# Design review: a 94-residue minibinder for a COQ10 START domain protein

The target is the coenzyme Q-binding protein COQ10, a START domain-containing protein from Pseudomonadota. The sequence used here may be one domain of it. Every structure below is a model, and whether a replacement helped, hurt or left binding alone was also decided by computation, not by experiment.

Target sequence: MPTLHHTEIISLPSLKLYEIITDVEKYPEFLPWCLSAVLLEKTDTRMIADLCIGASSFKGTFRSSISLTPCSKVEVNYGDTSKNTPSHNISFKHLYTRWSLEELSSHETRVDFYVDFSLSSWILNKMMESVFDKAGHTMIKAFKKRAHTYG

Starting binder sequence: NLPTPEELDEARSAINGLMFRAEEEGLPPLSREEANEFIAVLLTMSDADARRLAAVIDADGSAEAQFRFLRELLERLAGDPNYRRVLREVRASQ

Modelled complex:
């Protein structure tokens, strides 16, 4: 089962990063592949959101079940996307992501982005590893850029 | 030997993911026809060809390198009756 990690130190407090990561309705403003985001439920410890992800040639909608540990962790479980997602363009048997934030100082946070997924074919898993590897770097870069324009 | 709906959906997901990476790389998008052809290649390629694709990914995970390899496979599979049967199913599933 493929897993991917990206770790980086970002010159921002963990609260600021947490706010950007959890403000999912703003994702279309700065994630170019995010076409829309609909927040269905939000409490202090969880969210449910539908994200429409697209490129010039396809669209897919993902329902995200999000667990929140304030300023520390954001976990997203998509489950079996063929059963839990309104869109049929992207299907995984399992998809899970996690943001982990560790504040190193008042001005620096260690960010760890983790992806855990599975498809039923080993070669399809291999191909998707290459996709998530690129997407992870792009996502972190977009969040860093967003953070520098925040506010 | 037709693909299951799950197998088809997963192969489509892989090609859609690769197209997402391709856009990040500045490549032109695949046409719908090319995407369907590549989906059918994934569903019909041999285990040996899958290992060759994995080697391509290990050497260069770019969408450009993977598309180049898939075009190579497509040229060899284009006349294969099983490939053509699967391609018809992929087209019909739109």
């Amino acid at each position: 089962m493929p897993t991917l990690h990206h770790t980086e130190i970002i010159s921002l407090p963990s609260l600021k990063l947490y706010e950007i990561i959890t403000d999912v309705e703003k994702y279309p403003e700065f994630l170019p592949w995010c076409l829309s985001a609909v927040l269905l439920e939000k409490t202090d410890t969880r969210m449910i959101a539908d994200l429409c992800i697209g490129a010039s040639s396809f669209k897919g909608t993902f329902r995200s079940s999000i667990s929140l540990t304030p300023c520390s962790k954001v976990e997203v479980n998509y489950g079996d996307t063929s059963k839990n997602t309104p869109s049929h363009n992207i299907s995984f048997k399992h998809l899970y992501t996690r943001w982990s934030l560790e504040e190193l100082s008042s001005h620096e946070t260690r960010v760890d982005f983790y992806v855990d997924f599975s498809l039923s074919s080993w070669i399809l898993n291999k191909m998707m590893e290459s996709v998530f590897d690129k997407a992870g770097h792009t996502m972190i870069k977009a969040f860093k850029k967003r953070a520098h324009t925040y506010g | 030997n037709l693909p299951t709906p799950e197998e088809l959906d997963e192969a489509r997901s892989a090609i859609n993911g690769l197209m997402f990476r391709a856009e990040e790389e500045g490549l032109p998008p695949l046409s719908r026809e090319e995407a369907n052809e590549f989906i059918a290649v994934l569903l019909t390629m041999s285990d040996a060809d899958a290992r060759r694709l994995a080697a391509v990914i290990d050497a260069d995970g770019s969408a450009e390198a993977q598309f180049r390899f898939l075009r190579e496979l497509l040229e060899r599979l284009a006349g294969d009756p099983n490939y053509r049967r699967v391609l018809r199913e992929v087209r019909a599933s739109q």

The binder docks against two kinds of surface on the target. One is a helical stretch running from Trp122 to Thr138, which offers both greasy residues (Ile123, Leu124, Met127, Met128) and charged ones (Lys126, Lys134). The other is made of strands and loops: Ile53 to Gly60, Trp33, and the segment from Asn89 to Lys93. Leu119, Ser120 and Ser121 form a further loop at the edge.

In the starting model, helix 1 of the binder does most of the work on the strands and loops, while helix 3 and the end of helix 2 cover the target's helix. Each variant below carries one replacement and is compared with the working design, which at the outset is the starting binder.

## 1. A50M, at the start of helix 3

As a variant of the working design, A50M was predicted to be a much weaker binder of the target, so Ala50 was kept. Ala50 lay against the target's Trp122 and Ile123. In the model, Met50 left both and rested on Lys126 instead. Contacts elsewhere went too: the binder's Met19 with Ser57, Glu24 with Lys134, and Met45 with Ile123. The likely reason is size, since methionine is much bulkier than alanine and may not fit the space that Ala50 occupied.

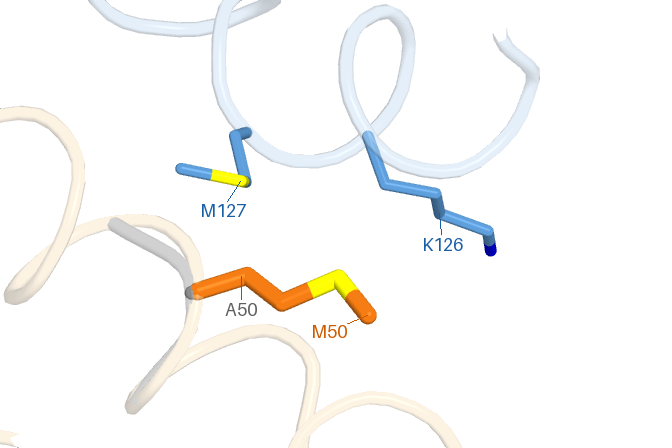
Close-up of A50M with the old side chain in gray, the new one in orange and the target's Lys126 and Met127 in blue. Throughout, dashed lines are the polar contacts of just the one model drawn; the text counts only contacts that most of the models share.

## 2. N16L, in the middle of helix 1

For the N16L variant, binding to the target probably improved, and Leu16 was carried forward into the working design. Asn16 had touched the target's Phe58, and its side chain had hydrogen-bonded to the backbone of Asn89. Leu16 gave up that hydrogen bond but kept Phe58 and added Ile53 and Gly54. Nearby, the binder's Asp9 gained Asn89 and Ile90, and Ser13 exchanged Ile90 for Phe92. Met19 lost Ser57, and Phe20 lost Phe58. A greasy side chain probably suits this largely nonpolar patch better than a polar amide does.

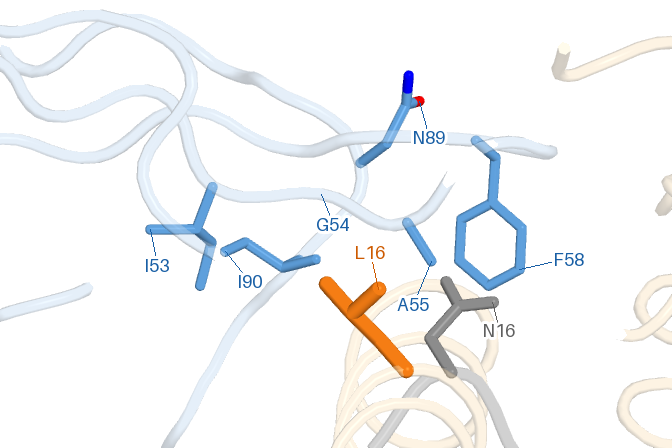
Close-up of N16L beside the target's Ile53, Gly54, Ala55, Phe58, Asn89 and Ile90.

## 3. L18H, in helix 1

The L18H variant should bind the target far less tightly than the working design, which therefore kept Leu18. That leucine made only light contact with the target's Met127, Ser130 and Val131, and His18 made no lasting contact at all. The binder's Asp9 also lost Asn89 and Ile90, and Ser13 lost Phe92. Histidine is more polar than leucine, which may count against it here, but such slight direct contacts do not account for so large a predicted drop.

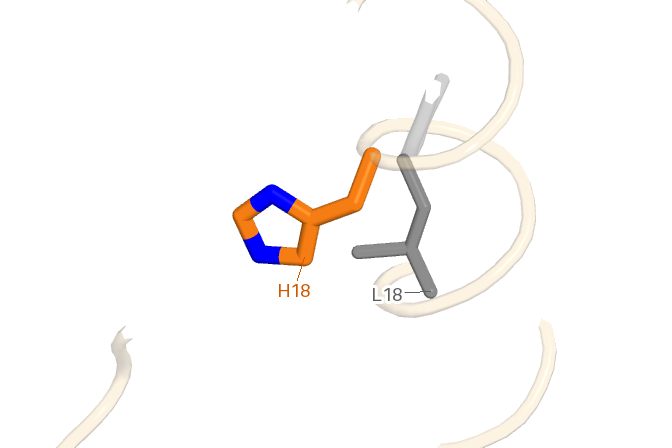
Close-up of L18H, with no target residue near enough to be drawn.

## 4. L42I, at the end of helix 2

L42I was looked at next, and the predicted call was that it did nothing to binding; the working design kept Leu42. Leu42 reached the target's Leu124 and Met127, and Ile42 held on to Met127 alone. Leucine and isoleucine are equally greasy and the same size, which probably explains why the exchange was tolerated even with one neighbor lost.

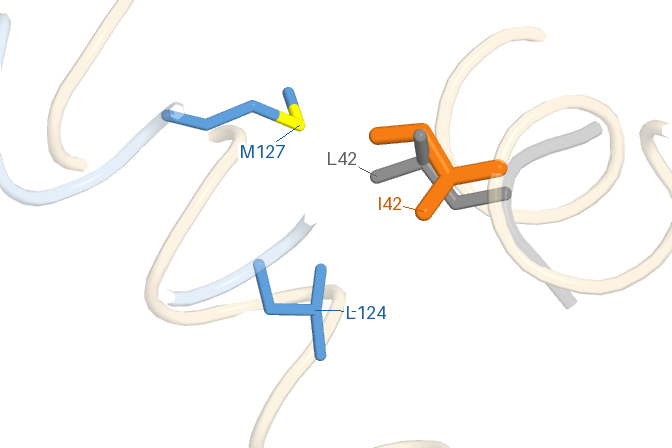
Close-up of L42I beside the target's Leu124 and Met127.

## 5. E10Q, near the start of helix 1

As a variant of the working design, E10Q was predicted to be an equally effective binder of the target, and Glu10 stayed. Glu10 touched Ser91, Leu119 and Ser120 on the target, and its side chain hydrogen-bonded to both the backbone and the side chain of Ser120. Gln10 kept Leu119, Ser120 and the bond to the backbone, but lost Ser91 and the second bond. Around it, the binder's Asp9 gained a hydrogen bond to His88 and Leu16 gained Ile90, while Ser13 lost Phe92. Glutamine is close to glutamate in size and still polar, so the negative charge itself is probably not essential against this uncharged loop.

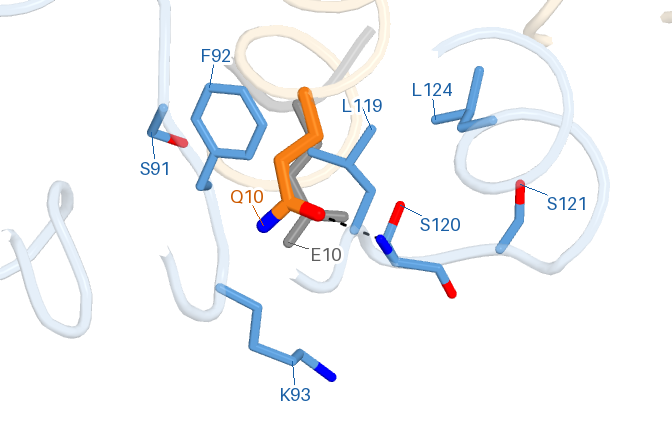
Close-up of E10Q beside the target's Ser91, Phe92, Lys93, Leu119, Ser120, Ser121 and Leu124.

## 6. F20I, in helix 1

For the F20I variant, binding to the target probably improved, so Ile20 joined Leu16 in the working design. Phe20 had touched the target's Trp33, Ile53, Gly54 and Ala55; Ile20 kept only Trp33. The gains lay with its neighbors: the binder's Leu16 now also met Lys59 and Ile90, and Glu23 met Ala55, although Asp9 lost Ile90. One reading is that the smaller side chain left more room for Leu16 while staying greasy enough for Trp33.

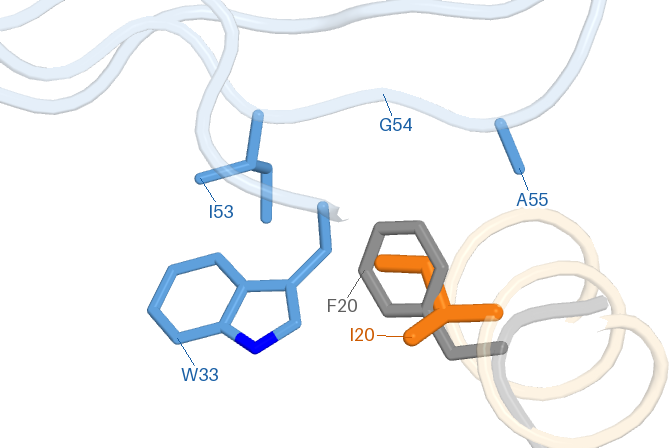
Close-up of F20I beside the target's Trp33, Ile53, Gly54 and Ala55.

## 7. D58E, at the end of helix 3

The D58E variant should bind the target as well as the working design, which kept Asp58. Asp58 formed a salt bridge with the target's Lys126. Glu58 formed it as well and also rested against that lysine, while the binder's Ala54 lost its own contact there. Both residues carry a negative charge, which is probably what matters opposite a lysine.

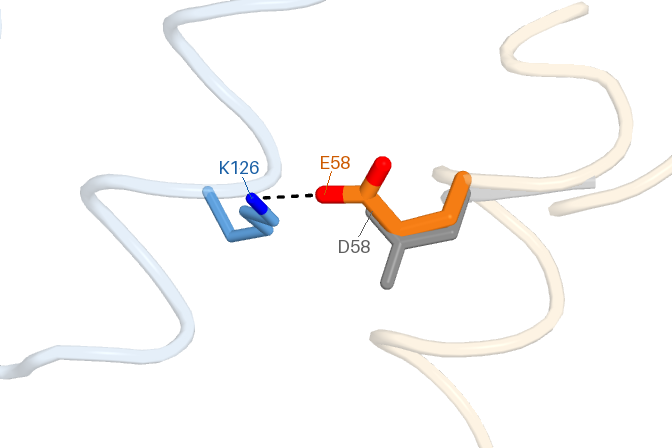
Close-up of D58E beside the target's Lys126.

## 8. D58N, at the same position

With D58N, the predicted call was a large reduction in binding, and Asp58 stayed once more. Asparagine is almost the same size as aspartate but has no charge, so it cannot form the salt bridge to the target's Lys126. That loss is the likeliest reason for the drop. The model gave no reliable placement for this variant, however, so its replacement contacts cannot be read.

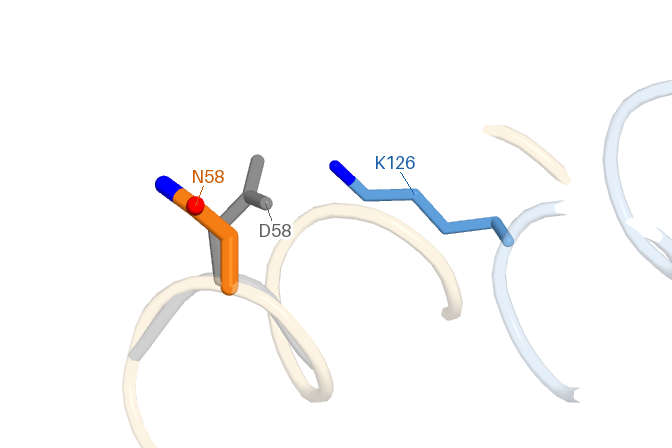
Close-up of D58N, laid onto the earlier design's pose, beside the target's Lys126.

## 9. A50G, at the start of helix 3

As a variant of the working design, A50G was predicted to be an equally effective binder of the target, and Ala50 was retained. Ala50 lay against Trp122 and Ile123 on the target; Gly50, with no side chain to offer, only grazed them. Elsewhere, the backbone of the binder's Arg32 gained a hydrogen bond to Ser57. Set beside A50M, this suggests that the position accepts something smaller than alanine more readily than something much larger.

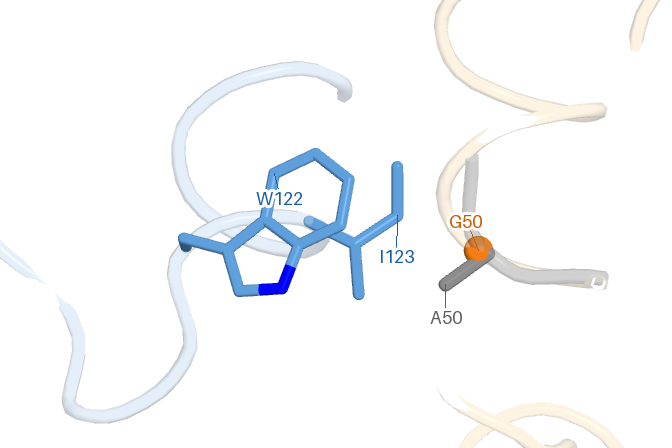
Close-up of A50G beside the target's Trp122 and Ile123.

## 10. I20V, in helix 1

For the I20V variant, binding to the target probably persisted unchanged, and the working design kept Ile20. Both side chains rested against the target's Trp33, and no other contact changed. Valine is only slightly smaller than isoleucine and just as nonpolar, so a compact greasy residue of either kind seems to be enough here.

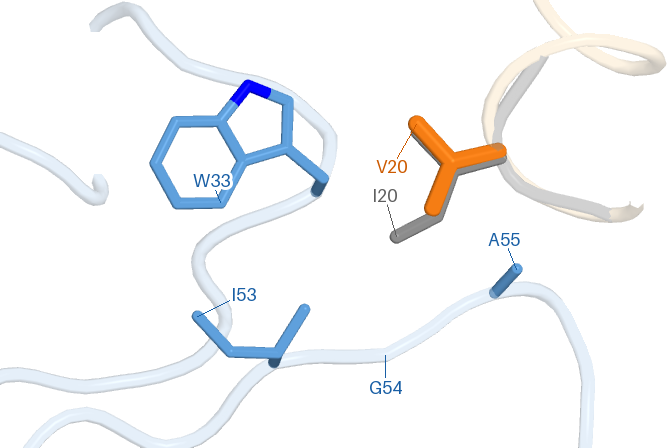
Close-up of I20V beside the target's Trp33, Ile53, Gly54 and Ala55.

## 11. L16R, in the middle of helix 1

The L16R variant should bind the target far less tightly than the working design, so Leu16 stayed. By this stage Leu16 touched Ile53, Gly54, Ala55, Phe58, Lys59 and Ile90 on the target, more residues than most binder side chains reached. Arginine would put a positive charge among mostly nonpolar neighbors, which probably explains the loss. No dependable pose emerged, so what Arg16 would touch is unknown.

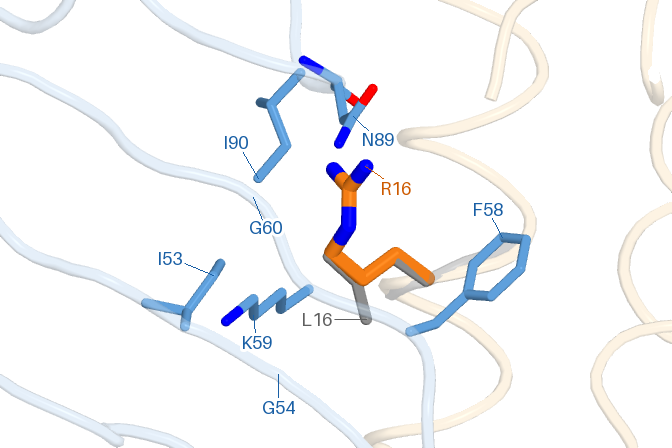
Close-up of L16R, laid onto the earlier design's pose, beside the target's Ile53, Gly54, Phe58, Lys59, Gly60, Asn89 and Ile90.

## 12. S13T, in helix 1

S13T came next, with a predicted call of no effect on binding; Ser13 remained. Ser13 touched the target's Ile90, and its side chain hydrogen-bonded to the backbone of Ser91. Thr13 kept that bond but met Phe92 in place of Ile90, and the binder's Leu16 also lost Ile90. Threonine has the same hydroxyl group as serine, which probably let the hydrogen bond survive the added bulk.

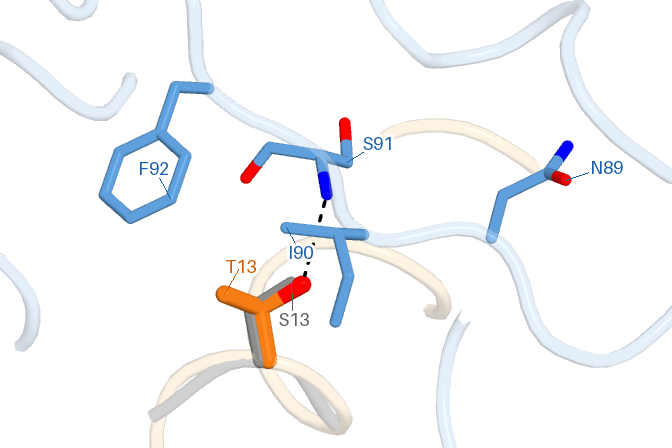
Close-up of S13T beside the target's Asn89, Ile90, Ser91 and Phe92.

## 13. E6T, near the start of helix 1

As a variant of the working design, E6T was predicted to be an equally effective binder of the target, and Glu6 was kept. In the starting model Glu6 had formed a salt bridge with the target's Lys93, but in the working design it merely brushed Ser91. Thr6 made no lasting contact. The binder's Asp9 gained Ile90 and a backbone-to-backbone hydrogen bond with Ser91, Ala14 gained Met127, and Leu16 lost Lys59. With so little contact at stake, a neutral result is unsurprising.

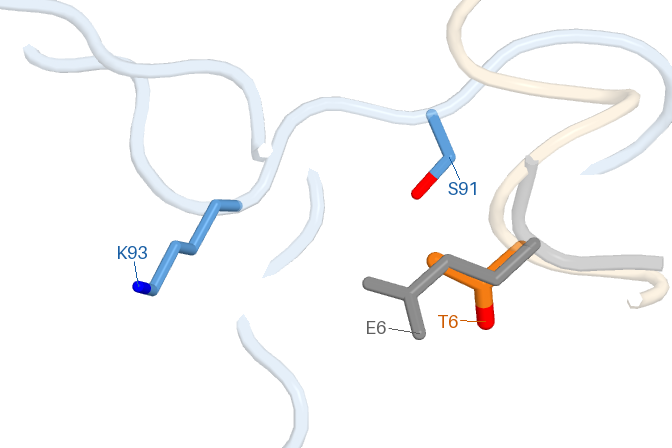
Close-up of E6T beside the target's Ser91 and Lys93.

## 14. E23A, in the second half of helix 1

For the E23A variant, binding to the target probably stayed as it was, and Glu23 was retained. Glu23 touched the target's Ala55, and its side chain hydrogen-bonded to the backbone of Ser56. Ala23 is too short to replace that bond and made no steady contact. The binder's Asp9 gained Ile90, while Leu16 lost Lys59 and Ala35 lost Phe58. On contacts alone a penalty might be expected, and the model does not show why none appeared.

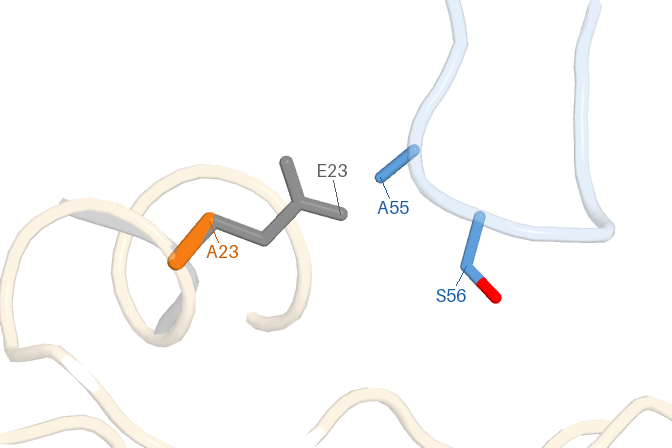
Close-up of E23A beside the target's Ala55 and Ser56.

## 15. L16E, in the middle of helix 1

The L16E variant should bind the target far less tightly than the working design, which again kept Leu16. The contacts at risk were the same six: Ile53, Gly54, Ala55, Phe58, Lys59 and Ile90. Glutamate could in principle attract the target's Lys59, yet the predicted loss was still large. Charge of either sign therefore seems unsuited to this mostly greasy patch. Here too the modelled pose was too uncertain to show any new contacts.

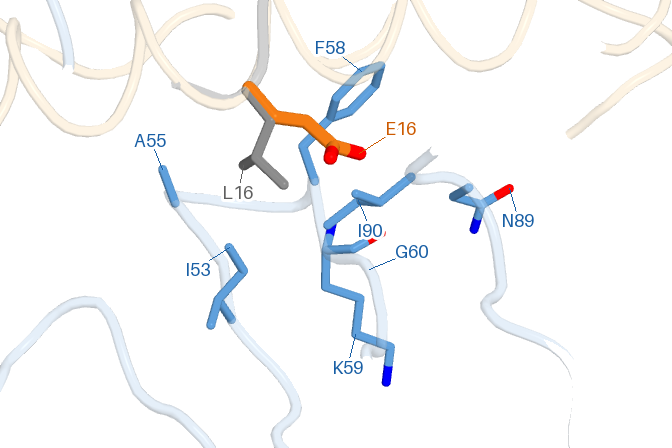
Close-up of L16E, laid onto the earlier design's pose, beside the target's Ile53, Ala55, Phe58, Lys59, Gly60, Asn89 and Ile90.

## 16. S93P, next to the binder's last residue

For S93P, the predicted call was no change in binding, and Ser93 stayed. Neither Ser93 nor Pro93 made steady contact with the target. Proline often disturbs helices, but at the very end of the chain, away from the interface, there is probably little to disturb.

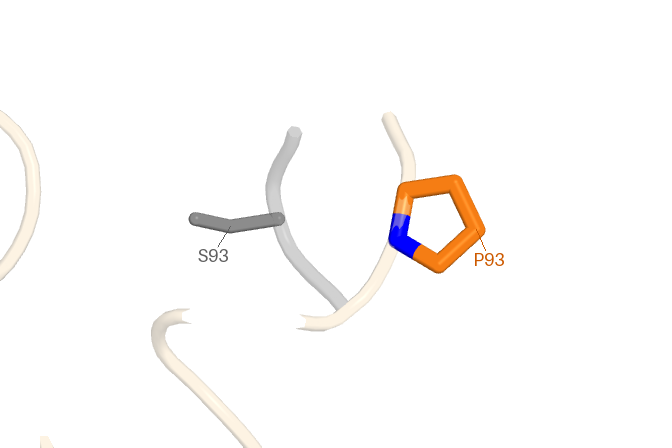
Close-up of S93P, with no target residue near enough to be drawn.

## 17. G61V, in the loop after helix 3

As a variant of the working design, G61V was predicted to be a much weaker binder of the target, so Gly61 was kept. Gly61 only skimmed the target's Ser130, and Val61 only skimmed Ser57. The losses were in helix 1, where the binder's Glu10 lost Ser91 and Leu16 lost Ile53 and Lys59. Valine is bulkier and less flexible than glycine, so it may have altered the loop and shifted the helices, though the contacts cannot confirm this.

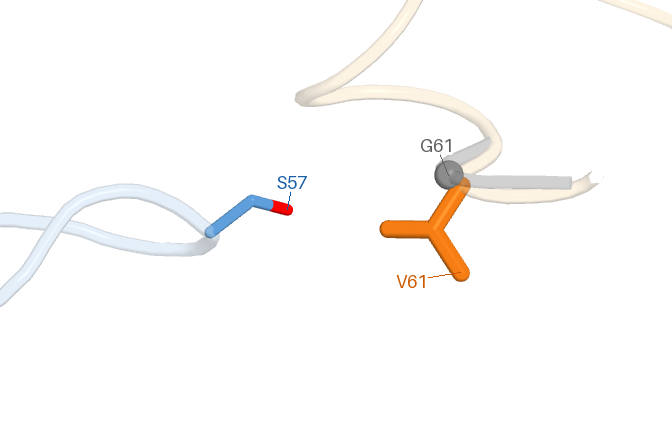
Close-up of G61V beside the target's Ser57.

## The final design

The best design overall is the starting binder with two replacements in helix 1, N16L and F20I. It is predicted to bind better than the starting binder, by a clear rather than a dramatic margin.

Final binder sequence: NLPTPEELDEARSAILGLMIRAEEEGLPPLSREEANEFIAVLLTMSDADARRLAAVIDADGSAEAQFRFLRELLERLAGDPNYRRVLREVRASQ

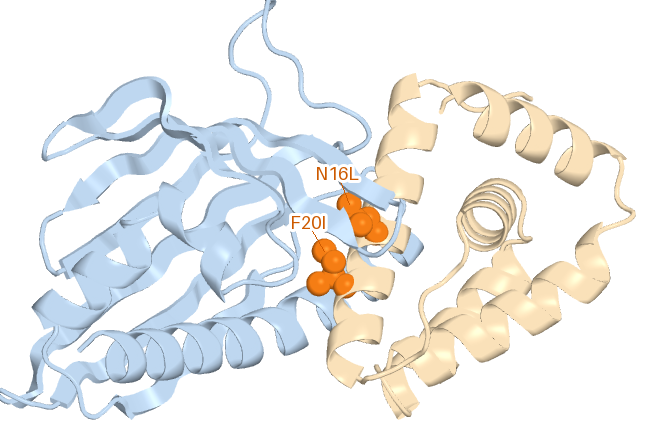
The whole final complex, with the target in pale blue, the binder in pale orange and the side chains that differ from the start as orange spheres.

## What this target wants from a binder

The predictions favor a greasy side chain at binder position 16, facing the target's Ile53, Gly54, Ala55, Phe58 and Ile90. Leucine was preferred to asparagine there, and both arginine and glutamate were heavily penalized. Position 20, against Trp33, favors a compact greasy residue: isoleucine was preferred to phenylalanine, and valine did as well as isoleucine.

Opposite Lys126, position 58 favors a negative charge. Aspartate and glutamate were equivalent, while neutral asparagine was much worse. Position 50, near Trp122 and Ile123, should stay small, since alanine and glycine were tolerated and methionine was not. Position 42 accepts leucine or isoleucine against Met127.

Some positions matter despite touching the target lightly. Leu18 and Gly61 are best left alone, as the single replacement tried at each was predicted to be costly for reasons the contacts only partly show.

Other positions look forgiving. Glutamine at position 10, threonine at 13 or 6, and alanine at 23 all left predicted binding unchanged, so a visible hydrogen bond is not always one the interface depends on. What to avoid, on this evidence, is charge in the greasy patch around Phe58, bulk beside Trp122, and loss of the negative partner for Lys126.